The target is a DNA-binding transcriptional regulator from Lysobacter, or possibly one domain of it.

Target sequence: MKRRHTDDEVEDSIAQLARAMLGLRTTQAMQAFLVDLCTPAELEAMTDRWRVVPLVAEGVPYREIHDRTLVSVTTIGRVARTFERGAGGYAAALAGSQPVASRESAA

Starting nanobody, numbered sequentially along the chain: EVQLVESGGGLVQTGDSLRLSCAASGSSGIIQAMAWFRQAPGKQRELVARVGIFGLTTYADFAKVRFTISRDTAKQTVYLQMSSLRPEDTAVYYCAVALSGTAYWGQGTQVTVSS

Predicted starting complex, target first:
């Protein structure tokens, strides 16, 4: 299925959601939004992926990540591939979640 | 500092049911996931079932029909209800909890299913 013409529609839909998120001022407001927006299964998957991201970025072996997080090796592999070949969102989020001094040195 | 106390194992016959329990105590953080693993002699430890902080359950293929994982958040306890037990389910069953960037493991409880 050719989807080139609908890529702009997908990006617009993502941008609309992202703008709503950026309007939230606190962690508490963002948590409430995610709870309203997502099913428990979606929250589980997203929070599992996020817990894995820093470990992937540090180069921790997948088996050790699994042993430390109890997240499936399949999910860990997916996060690693996305970290390497994705849109760069994981790397940007890691940089934003660190202290300012560490952010400047983390490139 | 996290202590895991497993109970409920034992010797049963093919077709019987067992309920395993694992209580976590001494935790000072949020438990992100609780799981049961098993290890038969000479085999690698394998996942049986996992339940996450949001209630999502994940089962190994052999467990999907016959086993049910559940948790009691107030007691910080995870359960594994095992039904229609078979000799190949014989193993040491381990409780695990993910907390503060690592997992803590119980000592294991033996389940033996005789034919």
């Amino acid at each position: 299925m050719k989807r080139r013409h609908t890529d702009d529609e997908v990006e617009d839909s993502i941008a609309q959601l992202a703008r709503a998120m950026l309007g939230l001022r606190t962690t508490q407001a963002m948590q409430a939004f995610l709870v309203d927006l997502c099913t428990p299964a979606e929250l589980e998957a997203m929070t599992d992926r996020w817990r894995v991201v820093p470990l992937v970025a540090e180069g921790v072996p997948y088996r050790e990540i699994h042993d430390r997080t109890l997240v499936s090796v399949t999910t860990i592999g997916r996060v690693a591939r996305t970290f390497e070949r994705g849109a760069g969102g994981y790397a940007a989020a890691l940089a934003g979640s660190q202290p300012v001094a560490s952010r400047e040195s983390a490139a | 500092e996290v202590q895991l106390v497993e109970s409920g194992g034992g010797l049963v016959q093919t077709g019987d049911s067992l309920r395993l329990s694992c209580a976590a105590s001494g935790s000072s953080g949020i438990i992100q996931a609780m799981a049961w693993f098993r290890q038969a002699p000479g085999k690698q430890r394998e996942l049986v079932a996992r339940v996450g902080i949001f209630g999502l359950t994940t089962y190994a293929d052999f467990a999907k029909v016959r086993f049910t994982i559940s948790r009691d958040t107030a007691k910080q306890t995870v359960y594994l209800q095992m039904s229609s037990l078979r000799p190949e389910d014989t193993a040491v069953y381990y409780c695990a909890v993910a907390l503060s960037g690592t997992a803590y493991w119980g000592q294991g409880t033996q389940v033996t299913v005789s034919s």

All structures and effects on binding described here come from a computer model, not from measurement.

## Candidate 1: F54->V

The binder's F54, in CDR2, rests against the target's P40, L43, E44 and T47, and its backbone hydrogen-bonds to E44. How does F54->V affect recognition of the target?

Prediction: Recognition suffers. The model cannot place this candidate reliably. Valine is hydrophobic too, but probably too short to cover the helical surface under the ring.

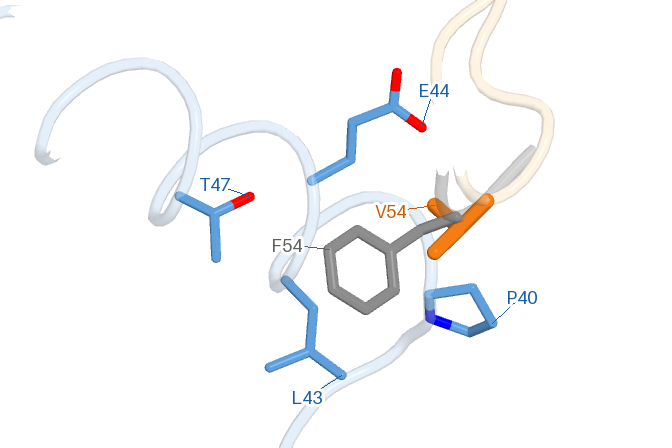
F54->V beside the target's P40, L43, E44 and T47, with the old side chain gray, the new one orange and target residues blue. Throughout, dashed lines are the polar contacts of just the one model drawn; the text follows the consensus of the predictions, so the two can differ.

## Candidate 2: R50->Y

The binder's R50, in CDR2, forms salt bridges with the target's E44 and D48 and hydrogen-bonds to the L70 backbone, while lying near the like-charged R51. Tell me if R50->Y compromises binding.

Prediction: Yes, binding is compromised. No dependable arrangement emerges, plausibly because neutral tyrosine cannot balance the acidic pair.

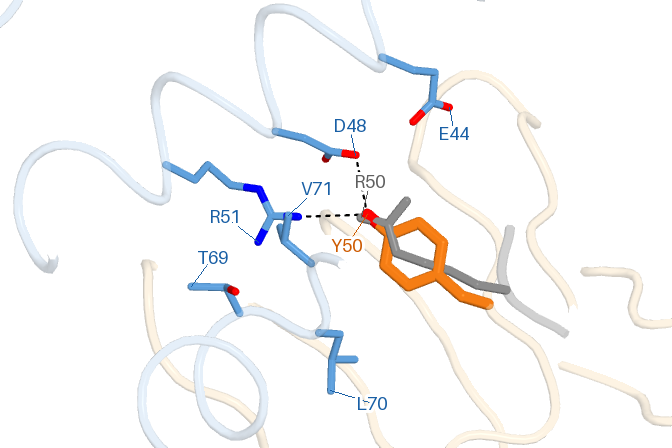
R50->Y with the target's E44, D48, R51 and L70.

## Candidate 3: A103->L

In CDR3, the binder's A103 touches the target's R68 and L70 and makes a backbone-to-backbone hydrogen bond with R68. Does A103->L disrupt association?

Prediction: Yes, association is disrupted. The docking becomes uncertain. Where backbones approach this closely, leucine may not fit.

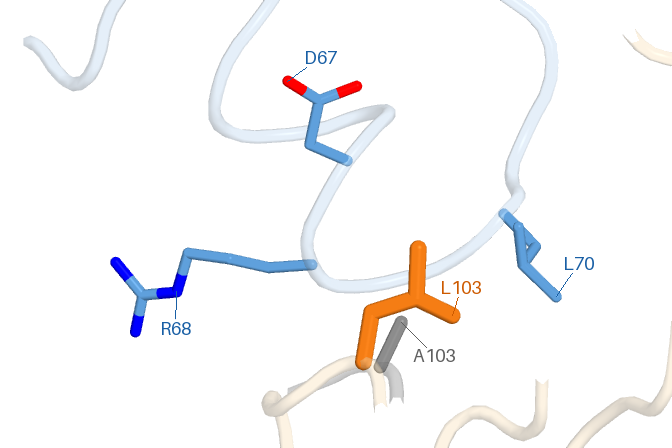
A103->L with the target's D67, R68 and L70.

## Candidate 4: F54->L

Return to the binder's F54, lying across the target's P40, L43, E44 and T47. True or false: compared with the parent, the best design so far, F54->L changes binding very little.

Prediction: False; binding deteriorates. The model finds no convincing placement. Leucine is longer than valine, yet seems a poor substitute for a broad, flat ring.

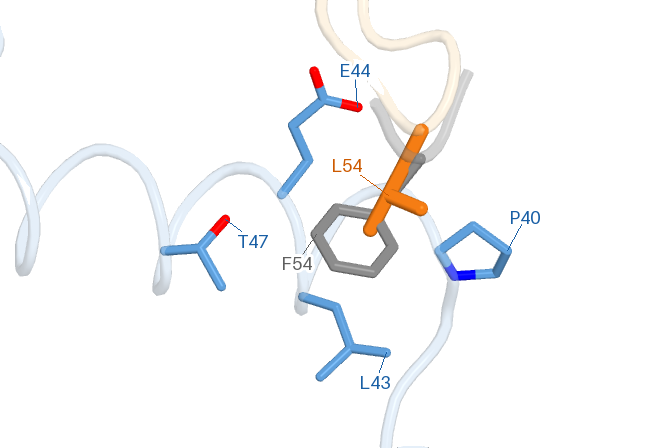
F54->L with the target's P40, L43, E44 and T47.

## Candidate 5: A103->R

The binder's A103 sits against the target's R68 and L70. Would A103->R disrupt binding?

Prediction: Yes, binding is disrupted. The complex is again poorly defined. Arginine and leucine differ in charge but share bulk, which suggests limited space.

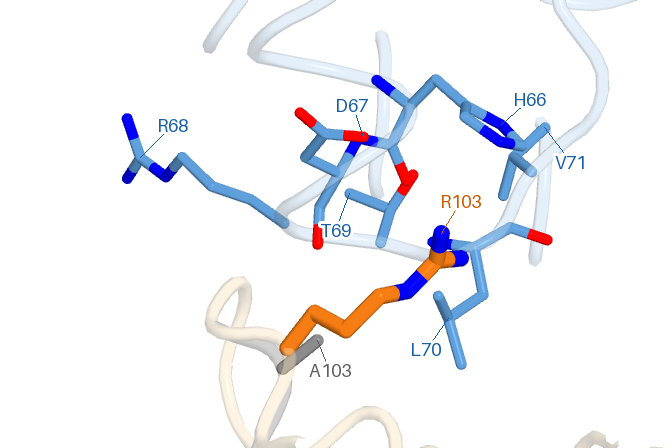
A103->R laid onto the parent's pose, with the target's D67, R68 and L70.

## Candidate 6: G101->I

The binder's G101, in CDR3, offers only a backbone hydrogen bond to the target's R68. What does G101->I do to recognition?

Prediction: Recognition improves greatly, and this candidate becomes the parent. I101 keeps that bond and reaches the target's L55. The binder also gains backbone hydrogen bonds from S100 to the target's R51 and from T102 to R68, and its F37 meets the target's H66, although its A103 loses touch with L70. Isoleucine probably covers an unused hydrophobic spot while steadying a loop that glycine leaves flexible.

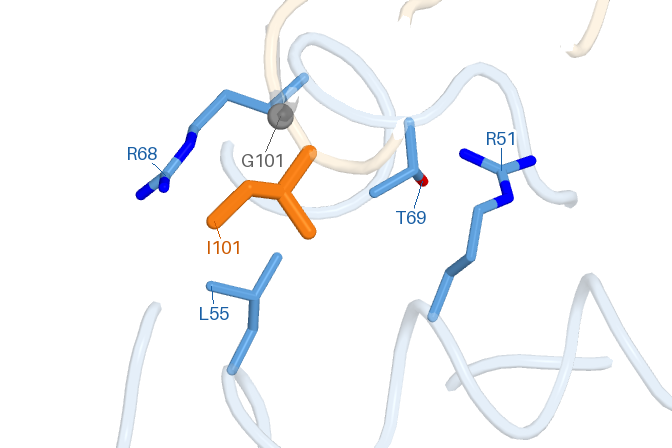
G101->I with the target's R51, L55, R68 and T69.

## Candidate 7: G52->K

The binder's G52, in CDR2, only grazes the target's E44. Tell me if G52->K compromises binding.

Prediction: Yes, binding is severely compromised. The model cannot settle on a complex. A positive charge looks attractive beside glutamate, but there may be no room for lysine.

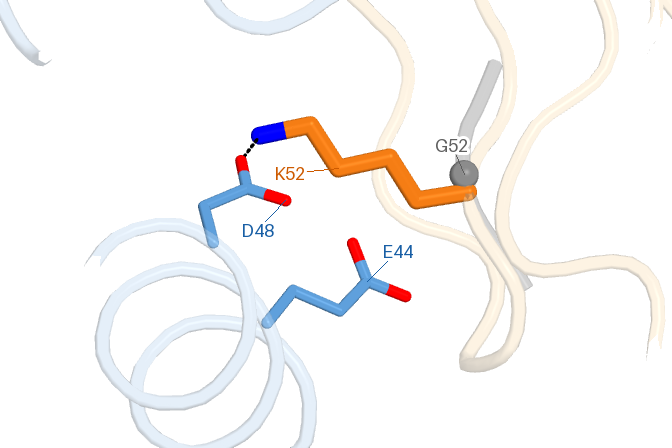
G52->K with the target's E44 and D48.

## Candidate 8: F54->L with I101

In the parent carrying I101, the binder's F54 still covers the target's P40, L43, E44 and T47. Does F54->L disrupt association here?

Prediction: Yes, association is weakened. This time the complex can be read: L54 keeps its contacts with L43 and E44, including the backbone bond, but loses P40 and T47. The binder's R50 also loses its salt bridge to E44. The ring apparently both spans the patch and helps align CDR2.

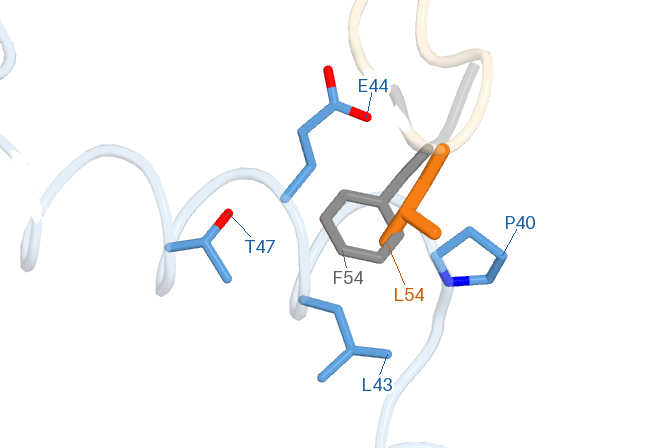
F54->L with the target's P40, L43, E44 and T47.

## Candidate 9: G52->R

Consider again the binder's G52, at the edge of the target's E44. True or false: G52->R changes the parent's binding very little.

Prediction: False; binding deteriorates sharply. No trustworthy placement is found. As with lysine, crowding likely outweighs any attraction between charges.

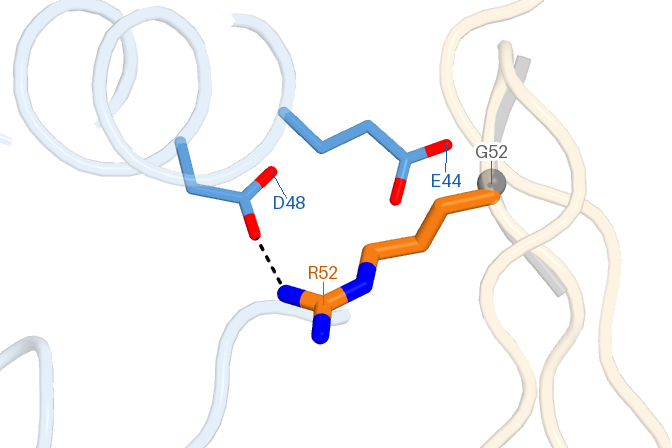
G52->R with the target's E44 and D48.

## Candidate 10: F54->H

The binder's F54 lays its ring on the target's P40, L43, E44 and T47. Would F54->H, which supplies a different ring, disrupt binding?

Prediction: Yes, binding is badly disrupted. The binder's position is left unresolved. Histidine is smaller and more polar, so the patch appears to need hydrophobic area as well as flatness.

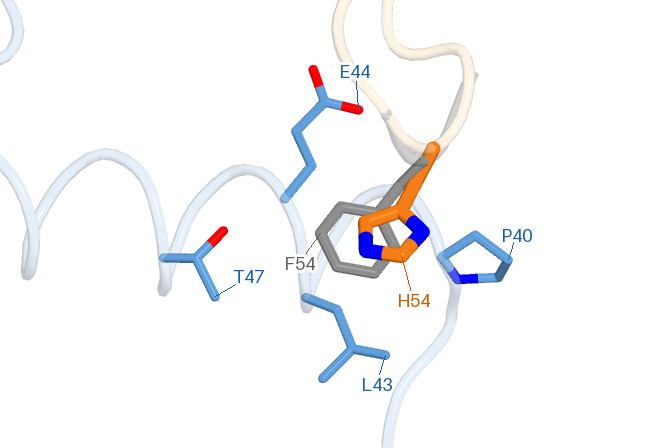
F54->H with the target's P40, L43, E44 and T47.

## Candidate 11: A35->K

The binder's A35, in CDR1, makes only glancing contact with the target's L70. How does A35->K affect recognition?

Prediction: Recognition suffers greatly. The model offers no reliable complex. Lysine probably pushes bulk and charge into the hydrophobic pocket that receives L70.

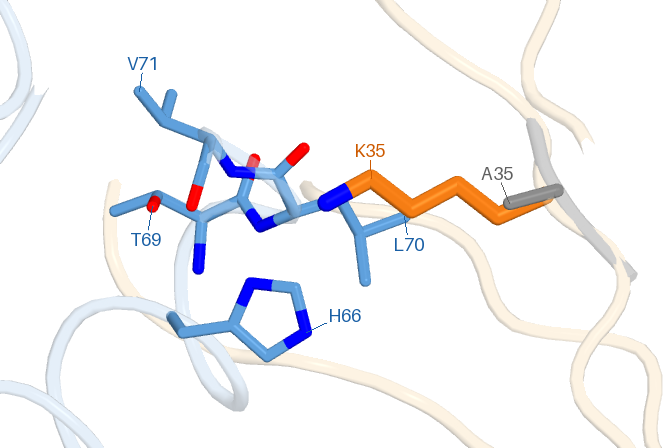
A35->K laid onto the parent's pose, with the target's H66, T69, L70 and V71.

## Candidate 12: V97->E

In CDR3, the binder's V97 hardly meets the target's L70. Tell me if V97->E compromises binding.

Prediction: Yes, binding is heavily compromised. The docking is uncertain, and so faint a contact does not explain the loss. Valine may support the base of the loop in a way that charged glutamate cannot.

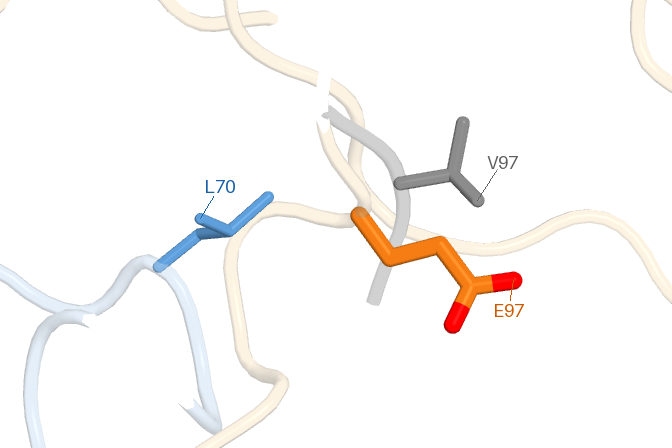
V97->E laid onto the parent's pose, with the target's L70.

## Candidate 13: R50->Q

The binder's R50 pairs with the target's E44 and D48 and bonds to the L70 backbone, close to the positive R51. Does R50->Q disrupt association?

Prediction: Yes, association is strongly disrupted. Q50 preserves the hydrogen bond and removes the like-charge pairing, but both salt bridges vanish. Taken with tyrosine, this suggests that the positive charge is worth much more than any repulsion from R51.

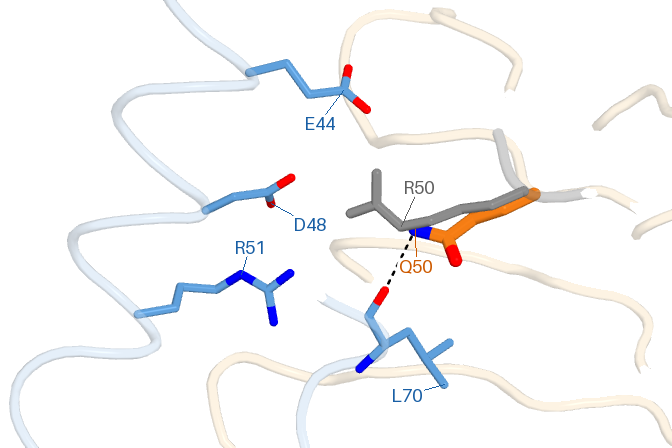
R50->Q with the target's E44, D48, R51 and L70.

## Candidate 14: L56->S

The binder's L56, in CDR2, leans on the target's E44. True or false: L56->S changes the parent's binding very little.

Prediction: False; binding deteriorates. S56 merely brushes the target's A41 and E44, and the binder's W105 no longer rests on the target's D67. Serine seems too small and polar to cover this stretch of helix.

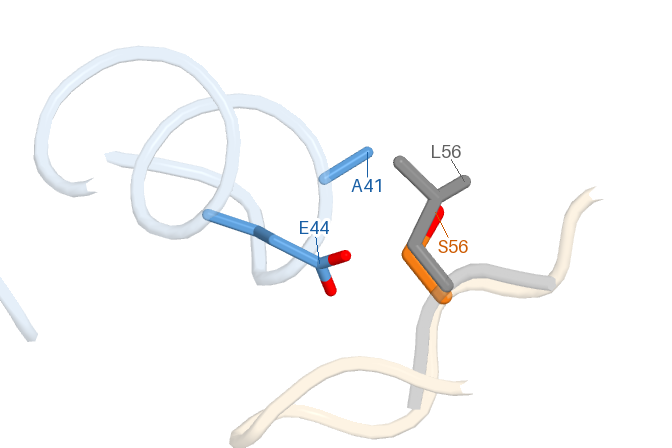
L56->S with the target's A41 and E44.

## Candidate 15: L56->I

Stay with the binder's L56 and its contact with the target's E44. Would L56->I disrupt binding?

Prediction: No, it enhances binding, and this candidate becomes the parent. I56 keeps E44 and adds the target's P40 and A41. The two side chains are isomers, so the gain probably comes from shape: branching nearer the backbone fits this helix better.

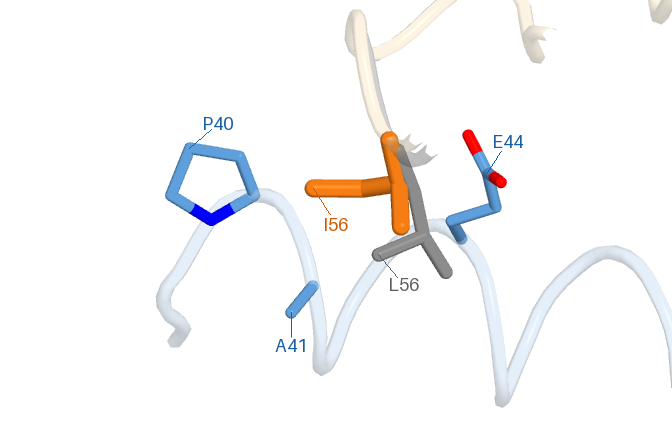
L56->I with the target's P40, A41 and E44.

## Candidate 16: G52->S

The binder's G52 lies just within reach of the target's E44. What does the small substitution G52->S do to recognition?

Prediction: Recognition suffers. S52 touches E44 and hydrogen-bonds to it, but the binder's F54 loses its own backbone bond to E44, and its A33 loses contact with the target's L70. Even serine seems to displace its neighbours, consistent with the crowding inferred for lysine and arginine.

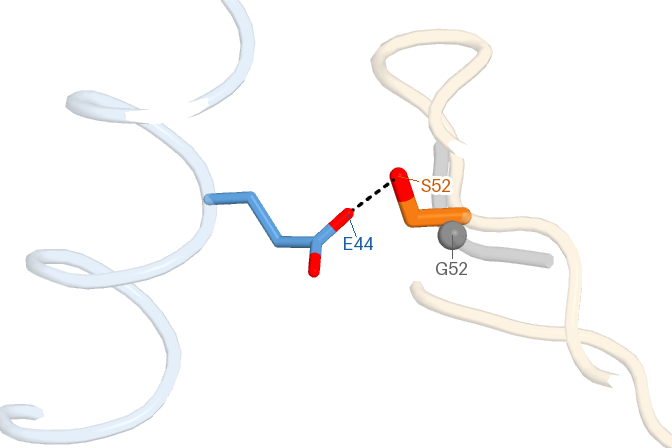
G52->S with the target's E44.

## Candidate 17: I56->R

The binder's I56 sits on the target's P40, A41 and E44. Tell me if I56->R compromises binding.

Prediction: Yes, binding is greatly compromised. R56 forms a salt bridge with the target's D48 but gives up isoleucine's contacts, and the binder's F54 comes away from the target's T47. The new charge pair apparently cannot repay the lost hydrophobic fit.

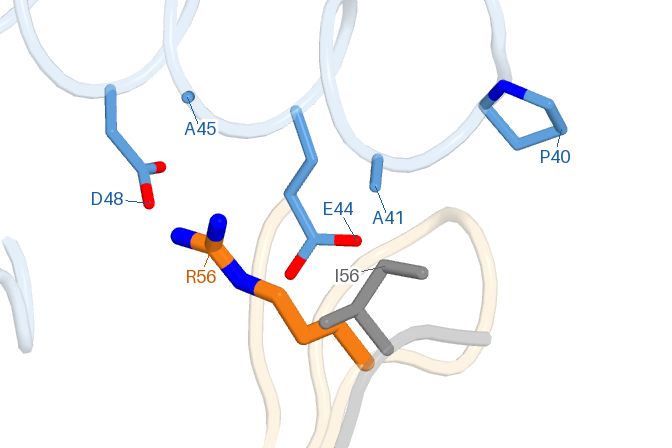
I56->R with the target's P40, A41, E44 and D48.

## What the predictions favor

The best design is candidate 15, carrying G101->I and L56->I. It is predicted to bind far better than the starting nanobody, with moderate confidence in the modelled interface.

Final sequence: EVQLVESGGGLVQTGDSLRLSCAASGSSGIIQAMAWFRQAPGKQRELVARVGIFGITTYADFAKVRFTISRDTAKQTVYLQMSSLRPEDTAVYYCAVALSITAYWGQGTQVTVSS

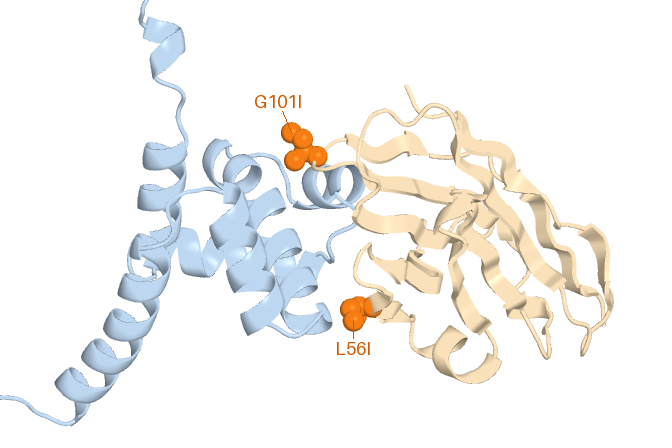
The final complex, with the target pale blue, the binder pale orange and the substituted side chains as orange spheres.

In CDR2, the predictions favor a large hydrophobic ring at binder position 54 and isoleucine at 56, together covering the target's helix from P40 to T47. They favor arginine at 50, facing the target's E44 and D48. In CDR3, they favor isoleucine at 101, reaching the target's L55, while binder residues 101 to 103 hydrogen-bond through their backbones to the target's R68.

The target's L70 nestles among the binder's A33, F37, A96, A98 and W105, and the binder's R45 pairs with the target's D67. These binder positions are untested, so their importance is inferred from contacts alone.

The predictions argue against enlarging the binder's G52 or A103, putting charge at 35 or 97, neutralising R50, or making 54 or 56 smaller or more polar. A new hydrogen bond or salt bridge is not expected to help when it costs the close fit around it.